# Mutating a minibinder against a HEPN domain protein

The binder covers a mostly helical surface of a HEPN domain-containing protein from Eubacteriales, where nonpolar patches lie among acidic and amide side chains. It is an 88-residue minibinder with three helices.

Target sequence: MHFKFSKNAQSFFSYIISPSGSHGASNQNKFEYQFDVYYCCALIGLAAVQLDEDTSDLNDLVEGYPKKYEDNKAQIAGLLVATEAKRLGLDVHSPKLEDLMLEYLSDDETLLSEEGIKKLNAYALKGYNLIHDYPLLDKPTSREEFLEAFNVAIQMYSK

Starting binder: MRKKDRRRKLERIYDNVSEVVENILDSFEAIIRSVEKRGDDYPDDKKKRLFKKLDKVIEELDDRHGRYLDILLELLEGDEDDDDDDDD

All structures and outcomes here are computed, not measured: binding changes reflect how a prediction model rates each variant's interface. Each candidate is built from, and compared with, the best design so far, called the reference. Mutations are always in the binder.

## I13A, F28L and R49M

Q: Would this candidate outcompete the reference for the target?

A: No, it is predicted to lose badly. In the reference, binder Ile13 rests against target Asn151, Phe28 against target Gly78 and Val81, and Arg49 against target Leu102. The candidate cannot be placed reliably, so its contacts are unknown. Smaller side chains may leave gaps, but no single mutation can be blamed.

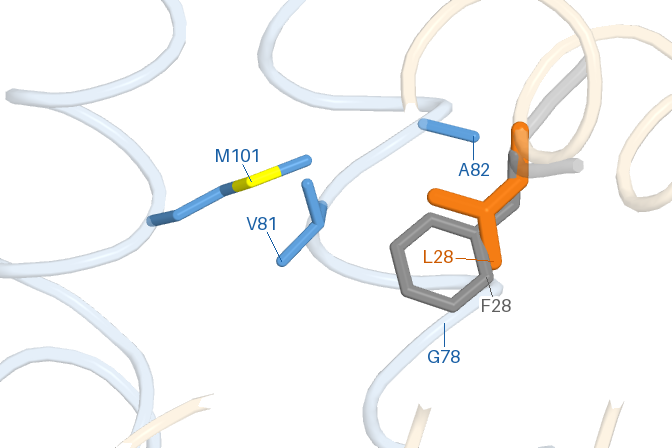
F28L near target Gly78, Val81, Ala82 and Met101, with the old side chain gray, the new one orange and target residues blue. The close-ups each come from a single predicted structure, whose polar contacts are dashed; the text counts only contacts that most of the models share.

## N16S, S27T and L72Y

Q: Does this candidate bind less well than the reference?

A: Yes, far less well in the prediction. Binder Asn16 originally hydrogen-bonds to target Asn151, while Ser27 grazes target Ala82 and Leu72 grazes target Tyr39 and Leu43. Serine might fall short, or tyrosine might crowd its site, but no dependable complex emerges to test either idea.

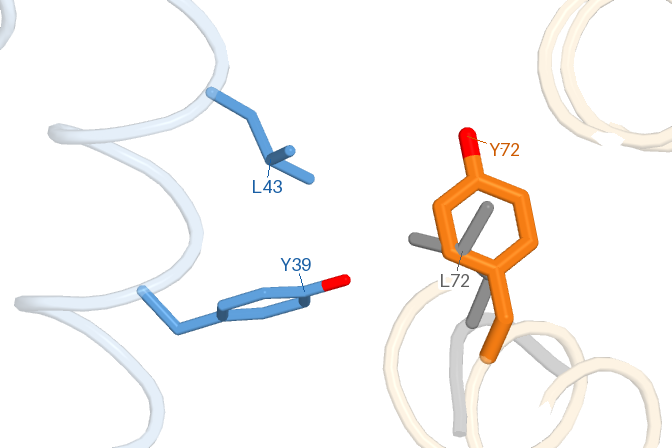
L72Y beside target Tyr39 and Leu43.

## I24W

Q: Is I24W harmful or helpful to the complex?

A: Harmful, the model predicts. Ile24 in the binder's first helix lies against target Leu79. Tryptophan keeps that contact, reaches target Val49 and Lys86, and hydrogen-bonds to target Thr83. However, binder Leu25 loses target Gly78, suggesting that the bulky ring disturbs the neighboring fit.

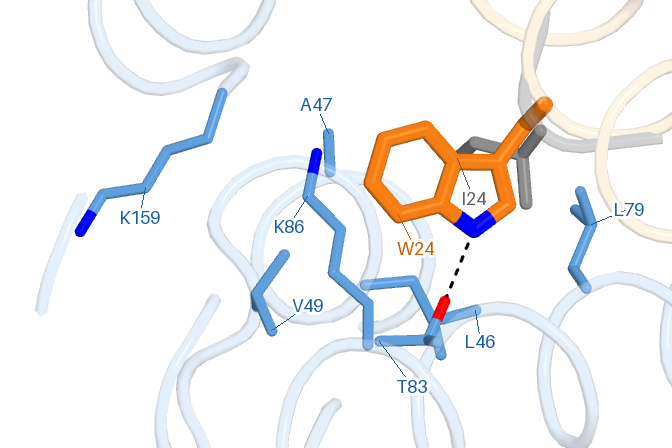
I24W among target residues including Val49, Leu79, Thr83 and Lys86.

## R6E, L25V and L72M

Q: Is this candidate a tighter or a looser binder than the reference?

A: Much looser, by prediction. Binder Arg6 had a salt bridge with target Glu144, which glutamate would be expected to repel. Valine shortens the side chain covering target Gln75, Gly78 and Leu79, and methionine replaces the lightly engaged Leu72. Without a trustworthy placement, these effects cannot be separated.

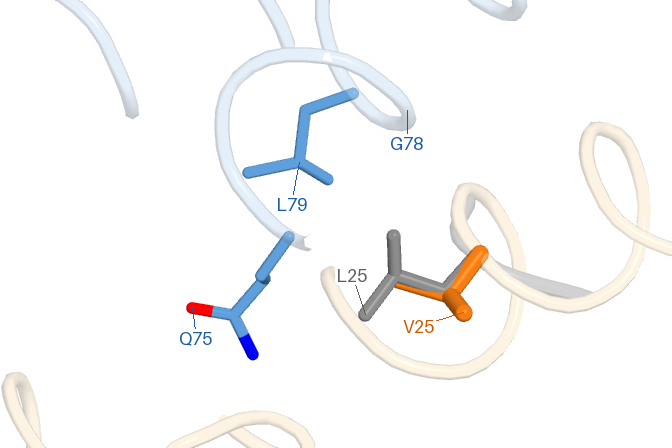
L25V near target Gln75, Gly78 and Leu79.

## K9F, R38V and K56R

Q: Would this candidate beat the reference to the target?

A: No, it would plausibly lose. Binder Phe9 still touches target Glu148 but lacks lysine's salt bridge. Val38 gives up arginine's salt bridge to target Glu98 and hydrogen bond to the target's Val92 backbone. Arg56 keeps target Leu111 but loses Asp107. Together, these polar losses probably matter on such an acidic surface.

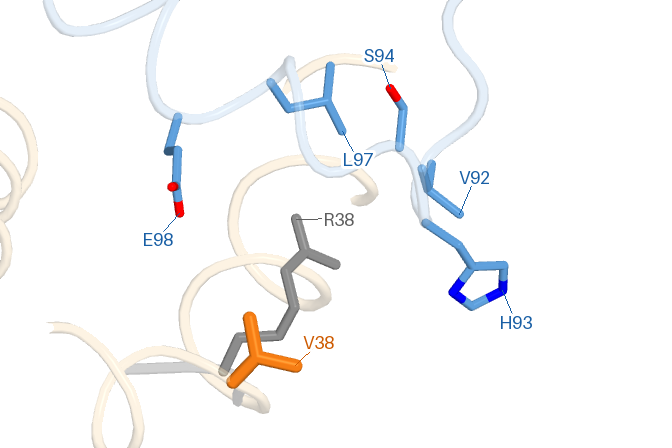
R38V near target Val92, His93, Ser94, Leu97 and Glu98.

## E80Q

Q: Does E80Q weaken binding relative to the reference?

A: No, predicted binding is about as good. Position 80, in the binder's tail, touches target Gln28 as either glutamate or glutamine, so this contact seems not to need a charge. The reference stays.

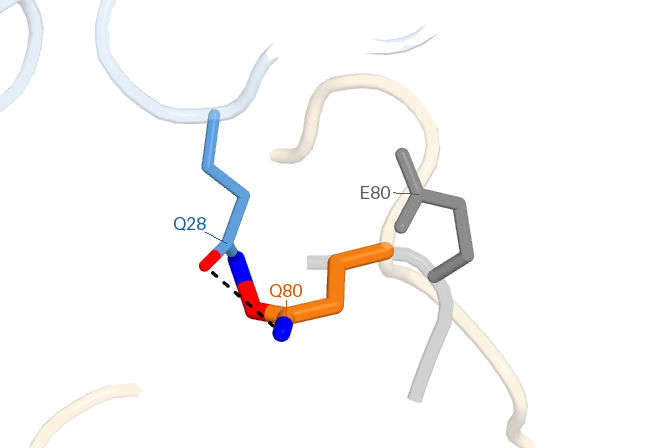
E80Q beside target Gln28.

## R64N

Q: Does R64N harm or help the complex?

A: It helps in the model. Arg64, in the binder's second helix, only brushes target Asp71 despite their opposite charges. The shorter asparagine settles against that aspartate, so fit may count for more than charge here. R64N is carried forward into the new reference.

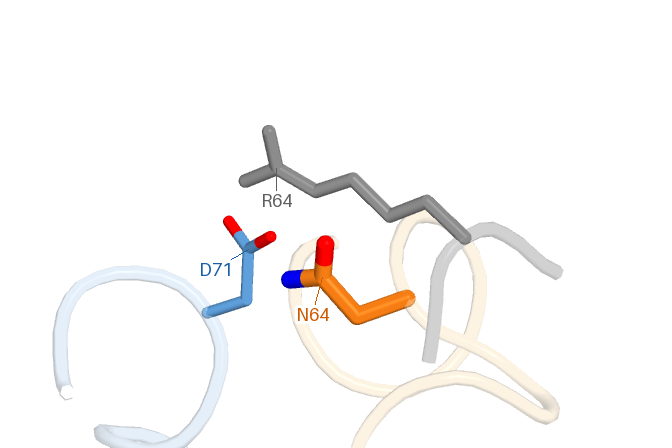
R64N beside target Asp71.

## F28M, V35Y and D79K

Q: Is this candidate tighter or looser than the reference?

A: Its computed binding is far looser. Binder Met28 retains phenylalanine's partners, target Gly78 and Val81. Tyr35 keeps target Glu98 and Met101 and adds a hydrogen bond to the Glu98 backbone, while Lys79 loses aspartate's faint contacts. Binder Arg38, Lys56 and Val57 each lose an interaction, perhaps because tyrosine needs more room than valine, though the mutations are not tested separately.

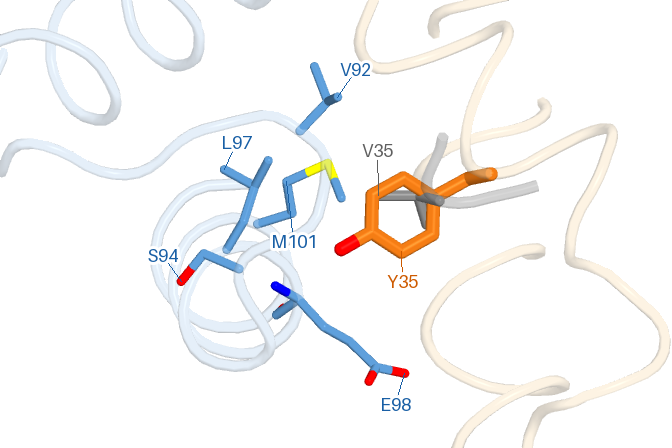
V35Y near target Val92, Ser94, Leu97, Glu98 and Met101.

## I24V, V35F and L76F

Q: Would this candidate outcompete the reference?

A: No, it is expected to fall far behind. Binder Val24 still meets target Leu79, Phe35 adds target Leu97, and Phe76 adds target Phe150. Yet binder Arg38 again loses its hydrogen bond to the target's Ser94 backbone, and Val57 leaves target Leu105. Both candidates with a ring at position 35 fare poorly, which suggests crowding without proving it.

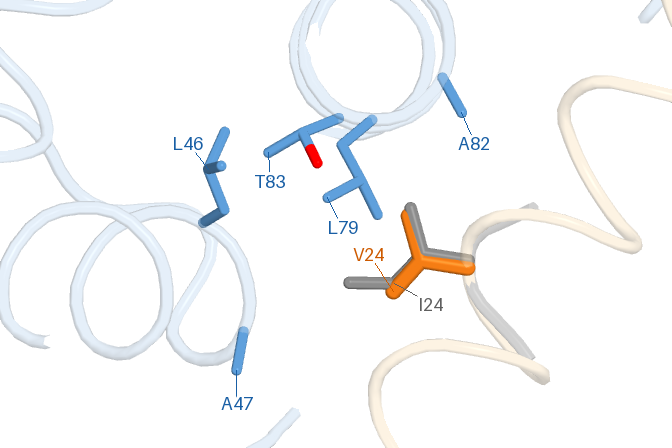
I24V near target Leu46, Ala47, Leu79, Ala82 and Thr83.

## L10F, V21I and L72I

Q: Does this candidate bind less well than the reference?

A: No, it is predicted to bind better. Binder Phe10 reaches target Glu144, where leucine had no lasting contact. Ile21 keeps valine's partner, target Leu43, and adds Gln75. Ile72 sits against target Tyr39, which leucine only skimmed. These nonpolar side chains plausibly fill spare room, though the credit belongs to the group. All three join R64N in the new reference.

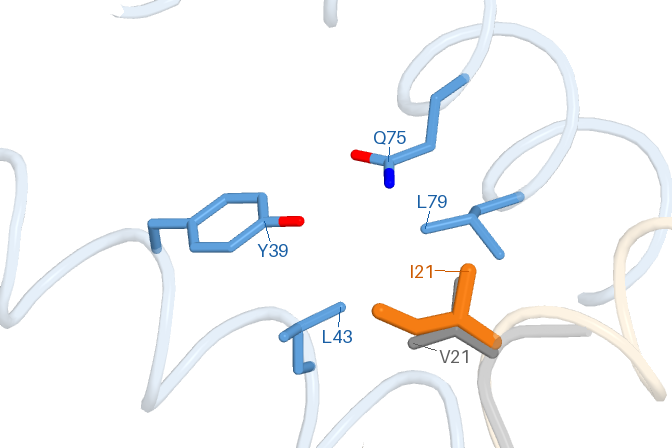
V21I near target Tyr39, Leu43, Gln75 and Leu79.

## N16F

Q: Is N16F harmful or helpful?

A: Very harmful, according to the prediction. Binder Asn16 hydrogen-bonds to target Asn151 and Gln155. Phenylalanine cannot, and instead lies among target Leu43, Ala47, Leu79 and Ile154. The binder shifts, with Val17, Val20 and Ile21 losing nonpolar contacts. The ring appears to compete for a patch those residues already cover.

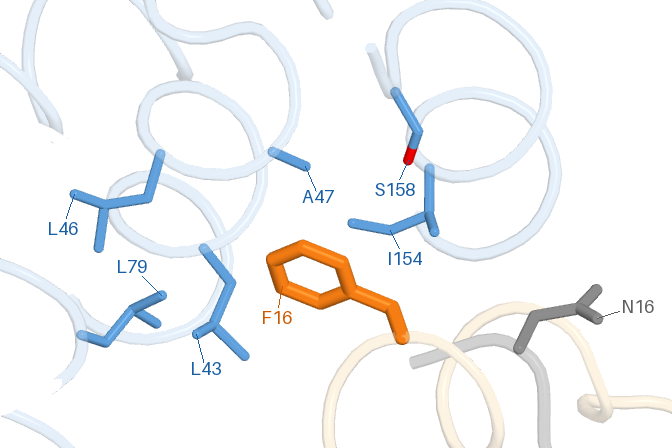
N16F near target Leu43, Ala47, Leu79 and Ile154, with the old binder overlaid on the new pose.

## D79Y

Q: Does D79Y make a tighter or a looser binder?

A: Neither; predicted affinity roughly matches the reference. Asp79 in the binder's tail only grazes target Ala25, and tyrosine finds no stable partner, so little seems to be at stake. The mutation is not kept.

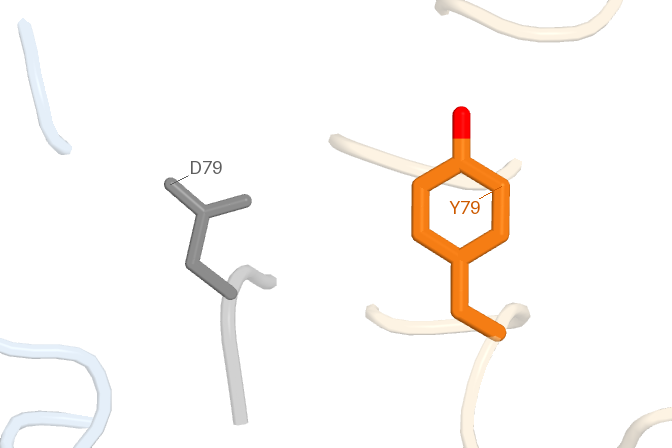
D79Y, with the old binder overlaid on the new pose and no target residue near enough to draw.

## S27D

Q: Would the S27D candidate outcompete the reference?

A: Plausibly not; they look evenly matched. Serine and aspartate at binder position 27 both make only glancing contact with target Ala82, which probably explains why the added charge is tolerated. The reference is unchanged.

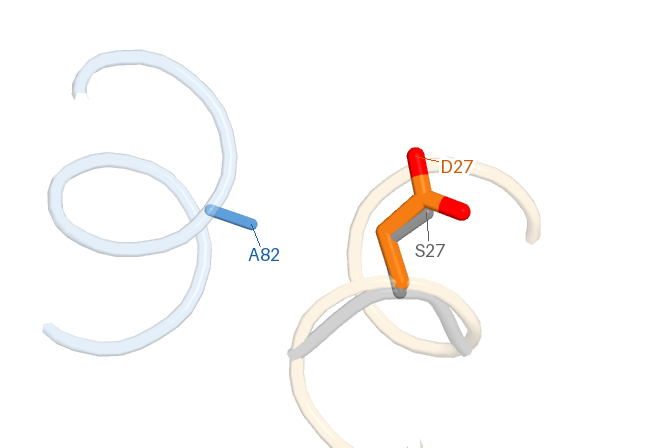
S27D beside target Ala82.

## I24K, K53R and Y68R

Q: Does this candidate bind less well than the reference?

A: No, about equally well in the model. Binder Lys24 keeps target Leu79 and hydrogen-bonds to target Thr83 and the Leu46 backbone. Arg53 adds a hydrogen bond to the target's Leu105 backbone, while Arg68 loses tyrosine's contacts with target Gln75. Gains and losses may cancel, and none of these mutations is kept.

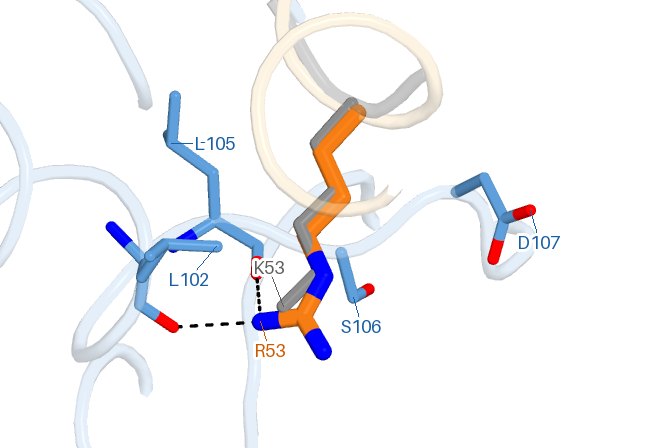
K53R near target Leu102, Leu105, Ser106 and Asp107.

## I21T

Q: Does I21T harm or help the complex?

A: It is predicted to do great harm. Binder Ile21 fits against target Leu43 and Gln75, which threonine hardly reaches. Binder Asn16 also loses its hydrogen bond to target Gln155, and Lys56 loses target Asp107. Since the similarly sized valine served earlier, threonine's hydroxyl is probably unwelcome beside the leucine.

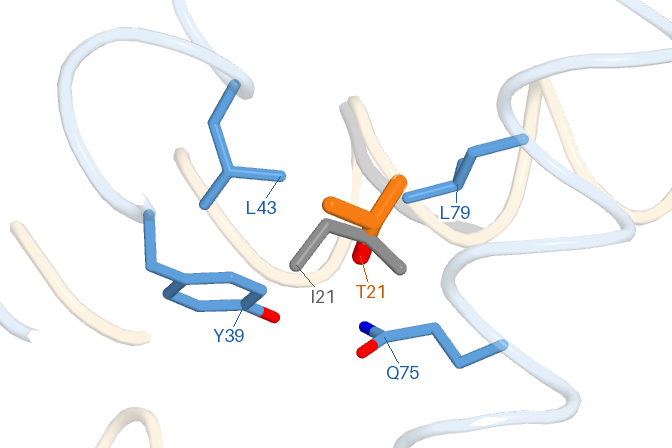
I21T near target Tyr39, Leu43, Gln75 and Leu79.

## What the target wants

The best design carries L10F, V21I, R64N and L72I. It is predicted to bind better than the start, with a confidently modelled interface.

Final binder: MRKKDRRRKFERIYDNVSEVIENILDSFEAIIRSVEKRGDDYPDDKKKRLFKKLDKVIEELDDNHGRYLDIILELLEGDEDDDDDDDD

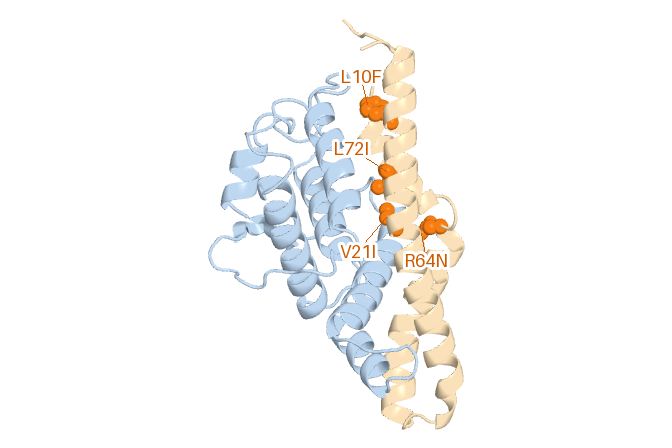
The final complex, with the target pale blue, the binder pale orange and side chains that differ from the start as orange spheres.

The predictions favor a closely fitted nonpolar core. Binder Ile21, Ile24, Leu25 and Phe28 cover the patch around target Leu43, Gly78, Leu79 and Val81, while Val35 and Leu50 meet target Met101. Phe10 and Ile72 extend the coverage, although their benefit is seen only together with Ile21.

Around that core, the models favor matched polar partners: asparagine at binder position 16 for target Asn151 and Gln155, and asparagine at 64 for target Asp71. Binder Arg6, Lys9 and Arg38 pair with target Glu144, Glu148 and Glu98, and candidates that remove these charges fare worse, though always alongside other mutations.

The predictions argue against phenylalanine at binder position 16, threonine at 21, tryptophan at 24 and, less certainly, aromatic rings at 35. Positions 27, 79 and 80 tolerate the single mutations tried. Throughout, an added contact is no guarantee of better predicted binding, especially when neighboring residues lose theirs.